Mutational review of a minibinder against an ArnR1-like winged helix-turn-helix domain

The site on this ArnR1-like winged helix-turn-helix domain-containing protein, from unclassified Nitrososphaerota, posed a problem of mixed chemistry. Its largely helical surface combined methionines, leucines and aromatic rings with lysines and arginines, so a binder had to cover greasy patches while accommodating nearby positive charge. The starting design was a 79-residue minibinder that laid two helices against it. Every structure and binding effect described here was predicted by computation, and none was measured.

Target sequence: MSAAYGTNLMSSVMEGKTISRKVNFRCKHEILRDILGYVKEQPRIKTHIMHHCNLSYTMLSFYLQLCIGMGLLVWDLSNSGALRITESGHRLFQVLMMLKGGM

Starting binder sequence: NEEELEKIEEKLDELKESIDKFKRRVFQSIIRFQRKEENGIEVSDAELRNIERRIRQVEVLKEFLEDLEERNEELIRDN

Modelled complex:
């Protein structure tokens, strides 16, 4: 592998410009909102999140890793295999609901 | 009201900070990958796919933040 490949990965992160369409934004927005909304009610295991949010295993893994990496969800130590929402996740969900009126 | 708008902006700033932290971790992963390439160390396909997945997650987060910022600006203009 060449150093140019690593440089291209760096540029993608640094520049980050994306031409987006509202349909794509709303779908991704809805997935995050649905996951956070479902898990905020109580800790949920992965399979329940997958079925409630109508996600494939691949999409579930992608978004859960994103939520965990962002500190929005954490593994619930008192409930093996379940994820719980954090304070940051609660705050983000509240903002999502306040801004929903335009959707 | 202005108090609600200030709370929204505080949360958006917190989100920006969280996204920046996430991006810095991805950035560190890319630097490690570049160092391995420079030293002739082979990087596994799994490690490369993980870095690429993290980059896609950064893209999703940036689009998400842009959408929320646009909606907040619309809310401000409407009030």
């Amino acid at each position: 592998m060449s150093a140019a490949y690593g440089t291209n990965l760096m540029s993608s992160v640094m520049e980050g410009k994306t031409i987006s369409r509202k349909v794509n934004f709303r779908c991704k927005h809805e997935i995050l909102r649905d996951i956070l909304g479902y898990v905020k009610e109580q800790p949920r295991i992965k399979t329940h999140i997958m079925h409630h949010c109508n996600l494939s295993y691949t999409m579930l893994s992608f978004y859960l890793q994103l939520c965990i990496g962002m500190g929005l969800l954490v593994w619930d130590l008192s409930n093996s295999g379940a994820l719980r929402i954090t304070e940051s996740g609660h705050r983000l969900f509240q903002v999502l609901m306040m801004l929903k009126g335009g959707m | 009201n202005e108090e609600e708008l200030e709370k929204i902006e505080e949360k958006l700033d917190e989100l920006k900070e969280s996204i920046d932290k996430f991006k810095r971790r991805v950035f560190q992963s890319i630097i490690r990958f570049q160092r391995k390439e420079e030293n002739g160390i082979e990087v596994s396909d799994a490690e490369l796919r993980n870095i690429e997945r993290r980059i896609r997650q950064v893209e999703v987060l940036k689009e998400f933040l842009e959408d929320l910022e646009e909606r907040n600006e619309e809310l401000i203009r409407d009030n």

All mutations were in the binder. Each variant was made from the current lead, initially the starting design, and compared with it.

Variant 1. V60Y replaced a helix 2 valine that lay against target K28, F62 and L66. With the tyrosine in place, predicted binding was stronger, and this became the current lead. The ring kept those partners, reached target Y63 and hydrogen-bonded to the backbone of target K28. The binder shifted and shed some contacts elsewhere, but the gain suggested room here for a large side chain with a polar tip.

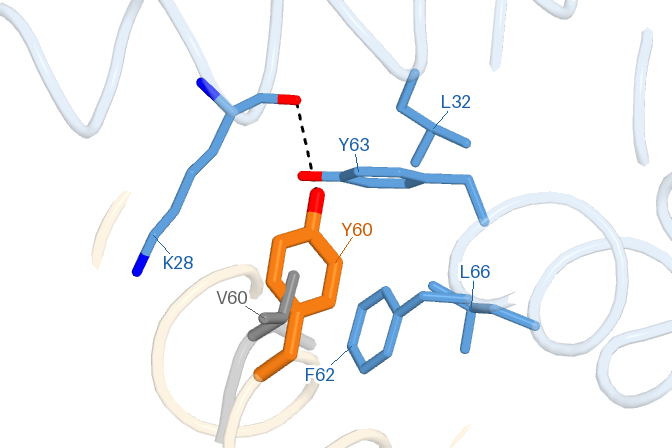
V60Y near target K28, F62, Y63 and L66, with the old side chain gray, the new one orange and target residues blue. Each close-up shows one of several predicted models, with close polar atoms joined by dashes; the text goes by what most predictions agree on, which may be fewer bonds.

Variant 2. S18K lengthened a helix 1 serine that grazed target M70. Compared with the current lead, it was predicted to reduce affinity sharply. No reliable binding arrangement emerged. A long, charged side chain may have been hard to accommodate beside the methionine.

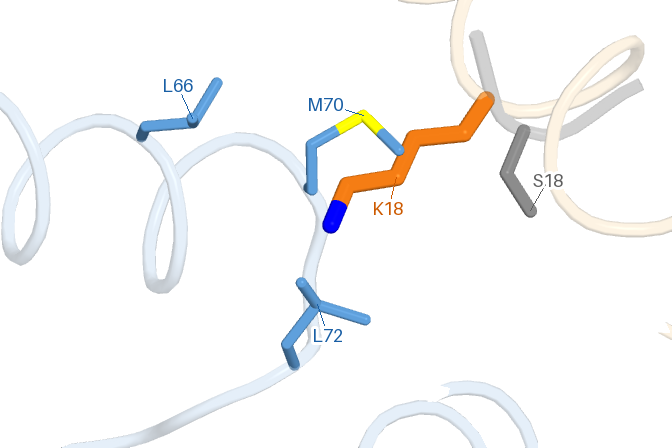
S18K overlaid on the earlier pose, near target L66, M70 and L72.

Variant 3. Q57Y changed a helix 2 glutamine that rested on target F62 and L66 and hydrogen-bonded to the F62 backbone. Adding this mutation was expected to make binding much weaker. The binder could not be placed with confidence, perhaps because a rigid ring was too bulky for the space.

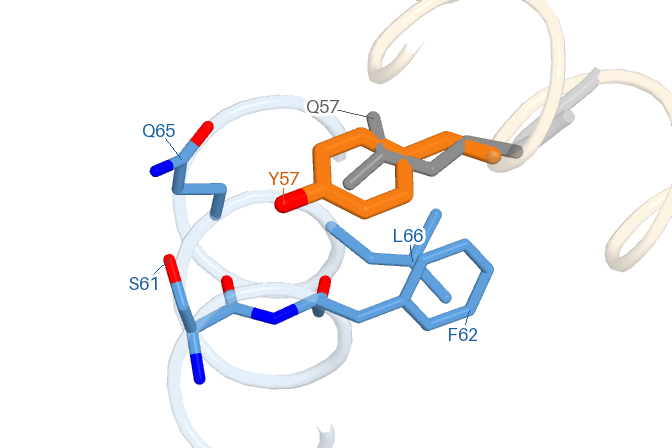
Q57Y overlaid on the earlier pose, near target F62, Q65 and L66.

Variant 4. K16E/Q34E/D45E/D67N altered D67, which lay against target F25 and H29, and three residues with no lasting target contact. The affinity prediction was a steep decline from the current lead. The new asparagine kept the same partners, and binder E34 brushed target M10. The contacts did not explain the loss.

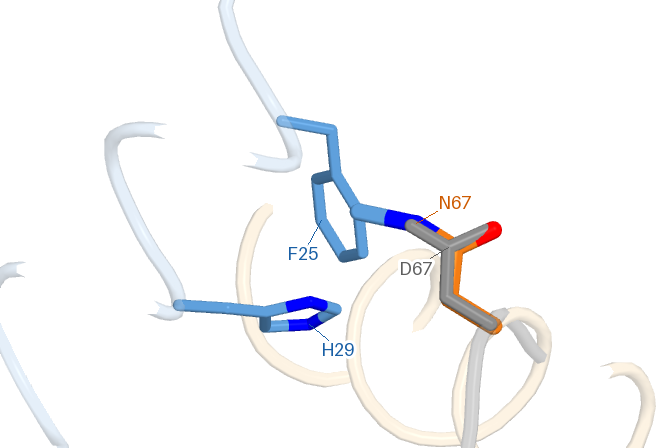
D67N beside target F25 and H29, with the old binder overlaid on the new pose.

Variant 5. L61V shortened a helix 2 leucine seated on target L66 and M70. With valine in place, modelled binding was weaker. Both partners remained in contact, although binder R53 left target F62. Valine probably filled this hydrophobic spot less fully, and its branching next to the backbone also suits a helix less well.

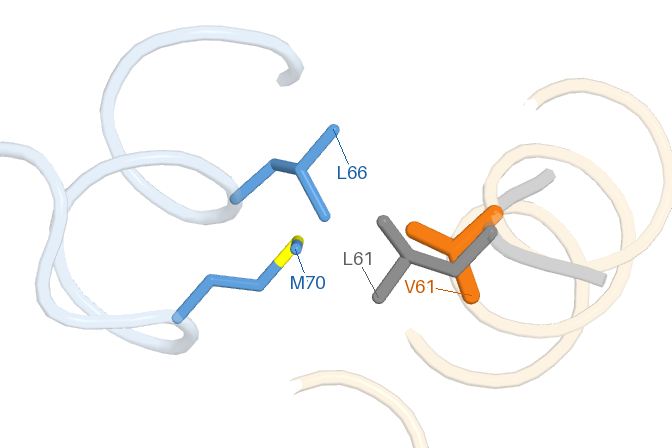
L61V beside target L66 and M70.

Variant 6. I8L/F22Y/R25D/L75P changed I8, on target M98 and L99; F22, on target G69 and M70; R25, hydrogen-bonded to the target G69 backbone; and L75, at the edge of target L99. The set was predicted to reduce affinity. The binder shifted, its L8 met target V95 and M98, and the tyrosine kept the phenylalanine's partners. Binder D25 and P75 made no lasting contact. The lost arginine bond or a proline disrupting helix 2 could have been responsible, but neither was tested alone.

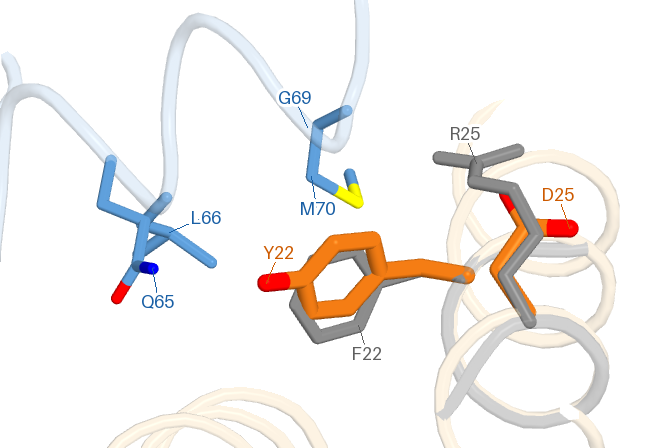
F22Y and R25D near target G69 and M70, with the old binder overlaid on the new pose.

Variant 7. Q57F returned to the glutamine that lay on target F62 and L66 and bonded to the F62 backbone. The mutation was expected to weaken binding greatly. As with tyrosine, no dependable complex was obtained. This pointed to the ring's size or shape, rather than the tyrosine hydroxyl, as the likely difficulty.

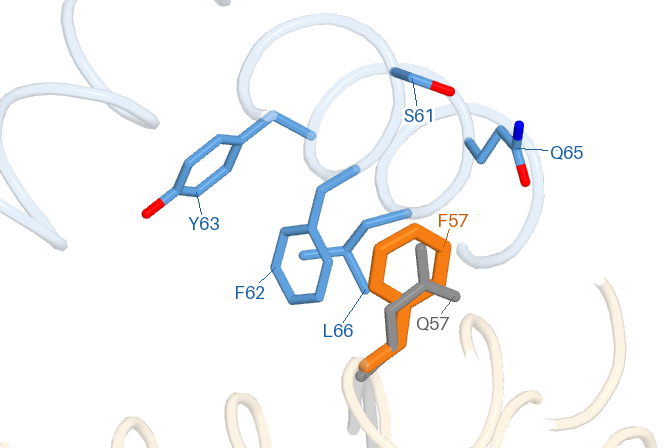
Q57F overlaid on the earlier pose, near target F62, Q65 and L66.

Variant 8. R56I replaced a helix 2 arginine in marginal contact with target F62. Predicted affinity fell below that of the current lead. The isoleucine sat more fully against that ring, so the contacts gave no reason for the decline. Added hydrophobic contact was evidently not enough here.

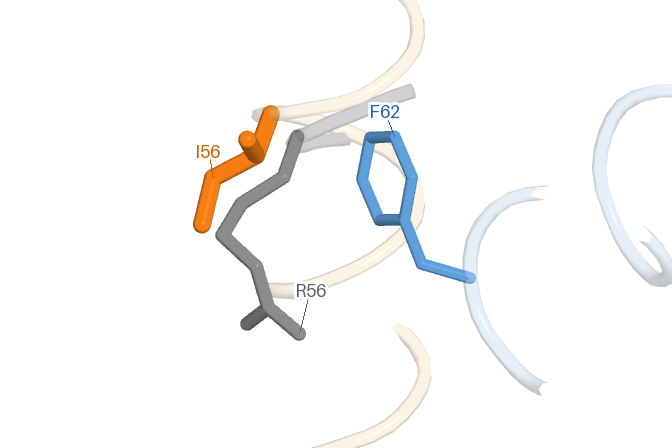
R56I beside target F62.

Variant 9. L68F enlarged a helix 2 leucine nestled among target H29, L96 and L99. With phenylalanine in place, computed binding was far weaker. The binder's position became uncertain, plausibly because a flat, larger ring crowded a space that leucine already filled.

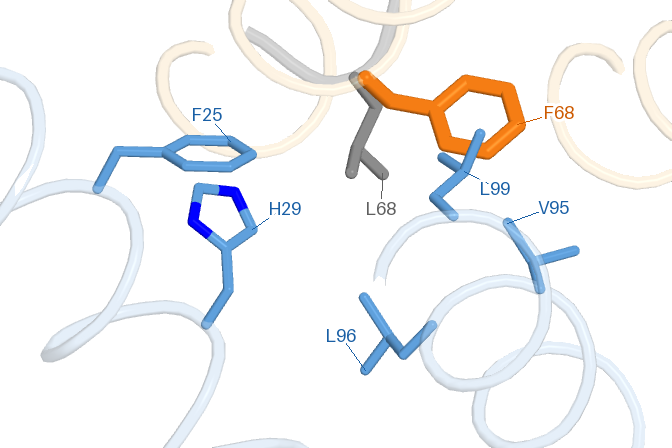
L68F overlaid on the earlier pose, near target H29, L96 and L99.

Variant 10. K11H/E14K/F22L/Q57N changed K11, on target V95; E14, salt-bridged to target R91; F22, on target G69 and M70; and Q57, on target F62 and L66. Compared with the current lead, the set was predicted to reduce affinity severely. It yielded no trustworthy pose. Putting a positive charge opposite target R91 was a plausible cause, though the other mutations could have contributed.

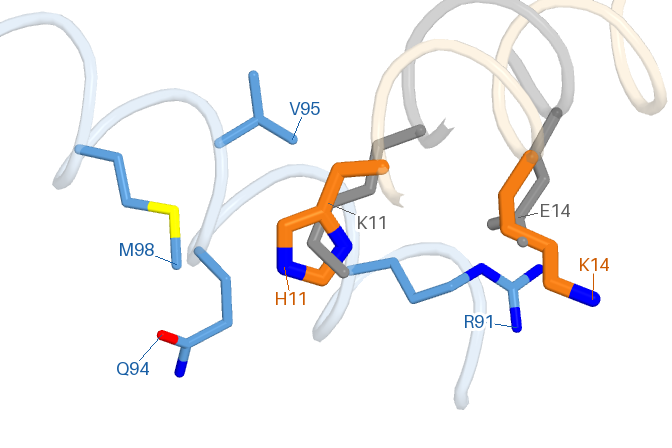
K11H and E14K near target R91, Q94, V95 and M98.

Variant 11. L15R/E70Y replaced L15, which rested on target L92, and E70, which skimmed target R21. Adding the pair was expected to make binding much weaker. No convincing arrangement was found. Burying an arginine against leucine would be costly, but its effect could not be separated from the tyrosine's.

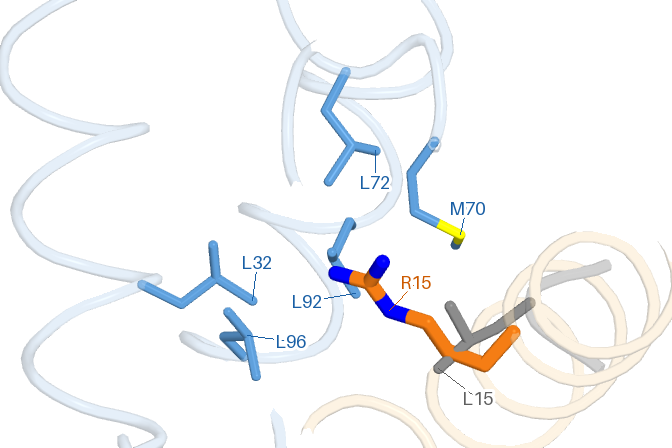
L15R overlaid on the earlier pose, near target M70, L92 and L96.

Variant 12. R56D/Q57I changed the arginine at the edge of target F62 and the glutamine that contacted target F62 and L66. The affinity prediction improved, and both mutations joined V60Y in the current lead. The isoleucine gave up the backbone hydrogen bond but lay against target F62, Q65 and L66, while the aspartate only grazed F62. The binder shifted, and its N50 gained a hydrogen bond to target Q65. Compact hydrophobic packing and less positive charge facing a basic target may both have helped.

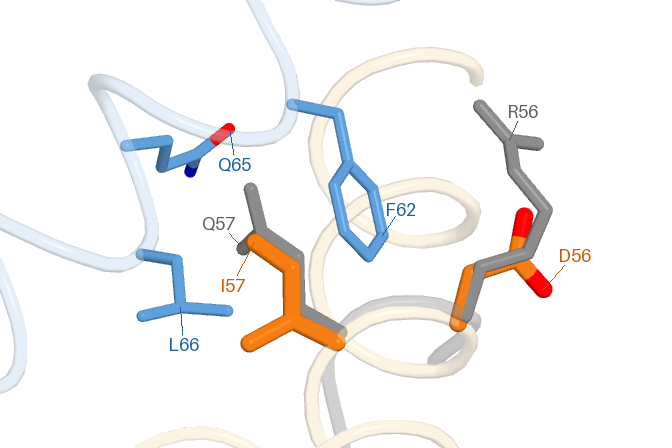
R56D and Q57I near target F62, Q65 and L66, with the old binder overlaid on the new pose.

Variant 13. S18K was tried on the new lead, where the serine sat against target M70. With lysine in place, predicted binding was again far weaker. The lysine only brushed target M70 and S88, the binder moved, and its K11 lost hydrogen bonds to target S88. The same result in both backgrounds suggested little tolerance here for lysine's length or charge.

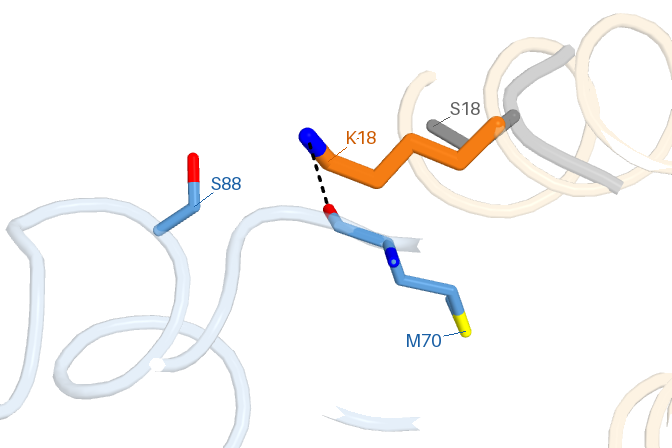
S18K near target M70 and S88.

Variant 14. I57A trimmed the isoleucine lying against target F62, Q65 and L66. Compared with the current lead, it was predicted to reduce affinity greatly. Alanine reached only target F62, and the binder shifted. Together with the aromatic variants, this implied that position 57 needed a medium-sized side chain to fill the space without crowding it.

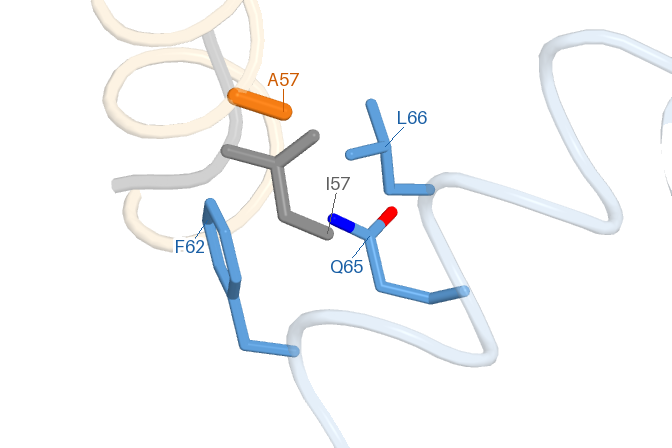
I57A beside target F62, Q65 and L66.

Variant 15. I8A cut back a helix 1 isoleucine that covered target V95, M98 and L99. The mutation was expected to loosen binding. Alanine scarcely reached target M98 and L99, and binder K11 lost its bonds to target S88. New contacts from binder N72 and L75 to target L99 apparently did not make up for the reduced hydrophobic cover.

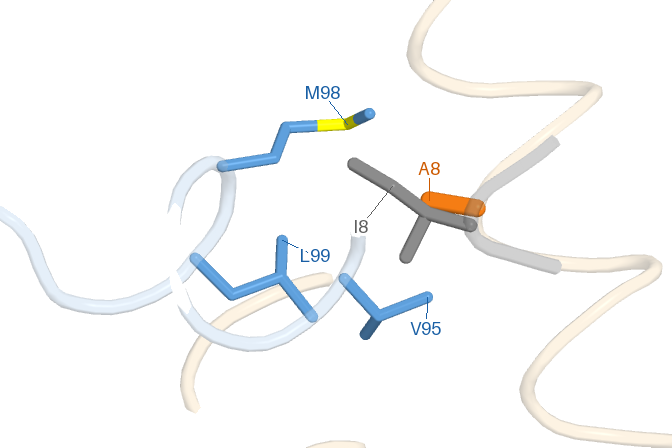
I8A beside target V95, M98 and L99.

Variant 16. R25K/F33M/E37L/L68I changed R25 and E37, hydrogen-bonded to the backbone at target G69 and G6 respectively; F33, on target Y5, G6 and L9; and L68, on target L96 and L99. Predicted affinity declined from the current lead. Both hydrogen bonds disappeared, the methionine kept only target L9, and the isoleucine only target L99. Binder L37 settled against target M1, S2 and A3, but the scattered losses probably outweighed that gain.

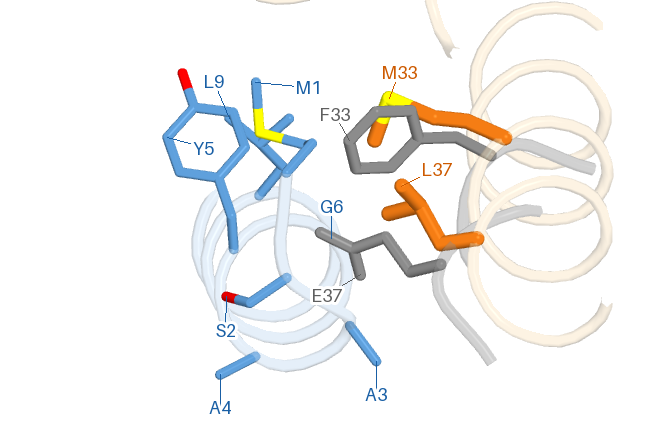
F33M and E37L near target M1, S2, A3, Y5, G6 and L9.

Variant 17. N50L/Y60L/K62N/E63R replaced N50, hydrogen-bonded to target Q65; Y60, on target F62, Y63 and L66; K62, just reaching target V13 and G16; and E63, salt-bridged to target K28. With these in place, modelled binding was far weaker. The complex could not be modelled reliably. Removing the tyrosine and reversing a charge beside target K28 were both reasonable suspects, though neither was isolated.

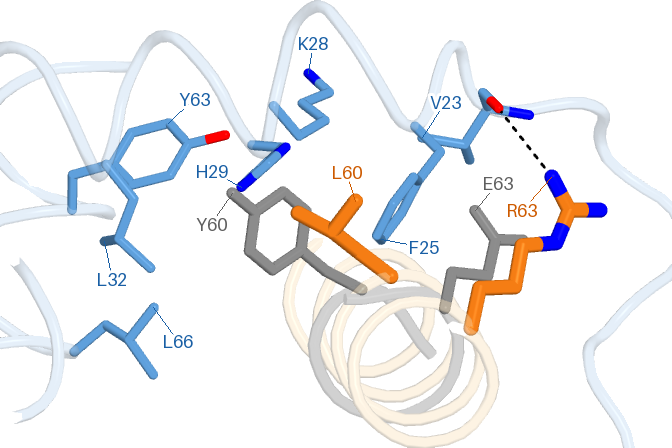
Y60L and E63R near target F25, K28, Y63 and L66.

Variant 18. K11T/I19T/F22Y/R53M changed K11, bonded to target S88 and close to the like-charged target R91; I19, on target M70; F22, on target G69 and M70; and R53, which lay along target S61, F62 and Q65 and bonded to Q65. The set was predicted to enhance affinity and was kept. Binder T11 rested on target R91 and V95, T19 only grazed target M70, and Y22 and M53 kept their predecessors' packing partners. The hydrogen bonds from positions 11 and 53 were lost, as was binder E63's salt bridge to target K28. Relief of charge repulsion may have outweighed these losses, but no single mutation could be credited.

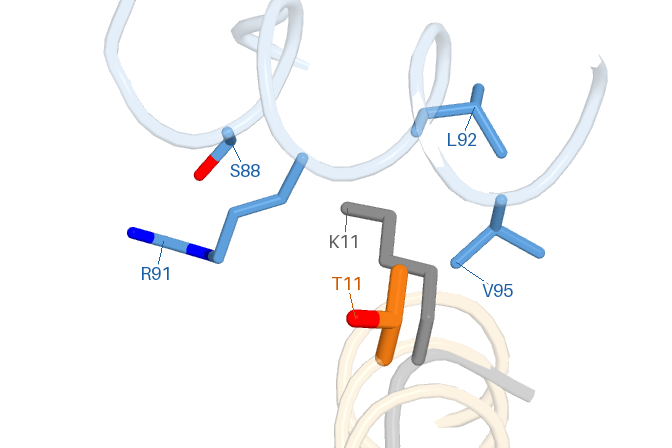
K11T near target S88, R91, L92 and V95.

Variant 18 was the best design overall, carrying K11T/I19T/F22Y/R53M/R56D/Q57I/V60Y. It was predicted to bind far better than the starting design, with a confidently modelled interface.

Final binder sequence: NEEELEKIEETLDELKESTDKYKRRVFQSIIRFQRKEENGIEVSDAELRNIEMRIDIVEYLKEFLEDLEERNEELIRDN

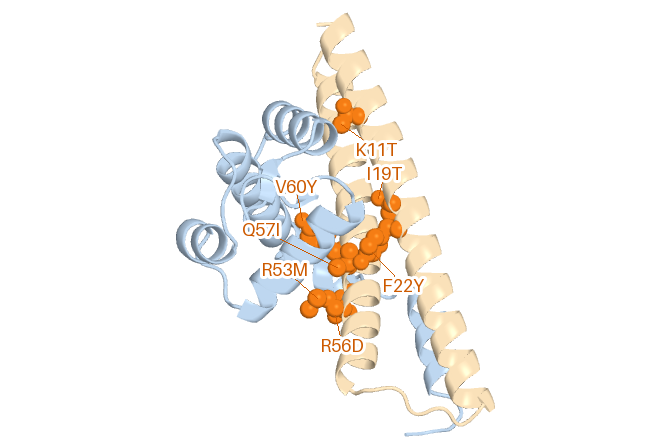
The final complex, with the target pale blue, the binder pale orange and side chains that differ from the start as orange spheres.

The predictions favored hydrophobic side chains sized to each part of this target. On binder helix 2, these were tyrosine at 60, reaching the target K28 backbone; isoleucine at 57, against target F62, Q65 and L66; and leucines at 61 and 68. On helix 1, they were isoleucine at 8, over target V95 and M98, and a small serine at 18, beside target M70. Binder L15, F27, I30, F33 and F64 supplied further packing but were never tested singly.

Around that core, the favored design paired binder E14 with target R91 and binder D56 with target R21, kept binder R25 bonded to the target G69 backbone, and had neutral residues at 11 and 53. Those preferences were less certain, since they came from combined mutations. The predictions argued against aromatic rings at 57, phenylalanine at 68, lysine at 18, isoleucine at 56 and smaller side chains at 8, 57 or 61. More tentatively, they disfavored positive charge facing target R91, K28 or L92.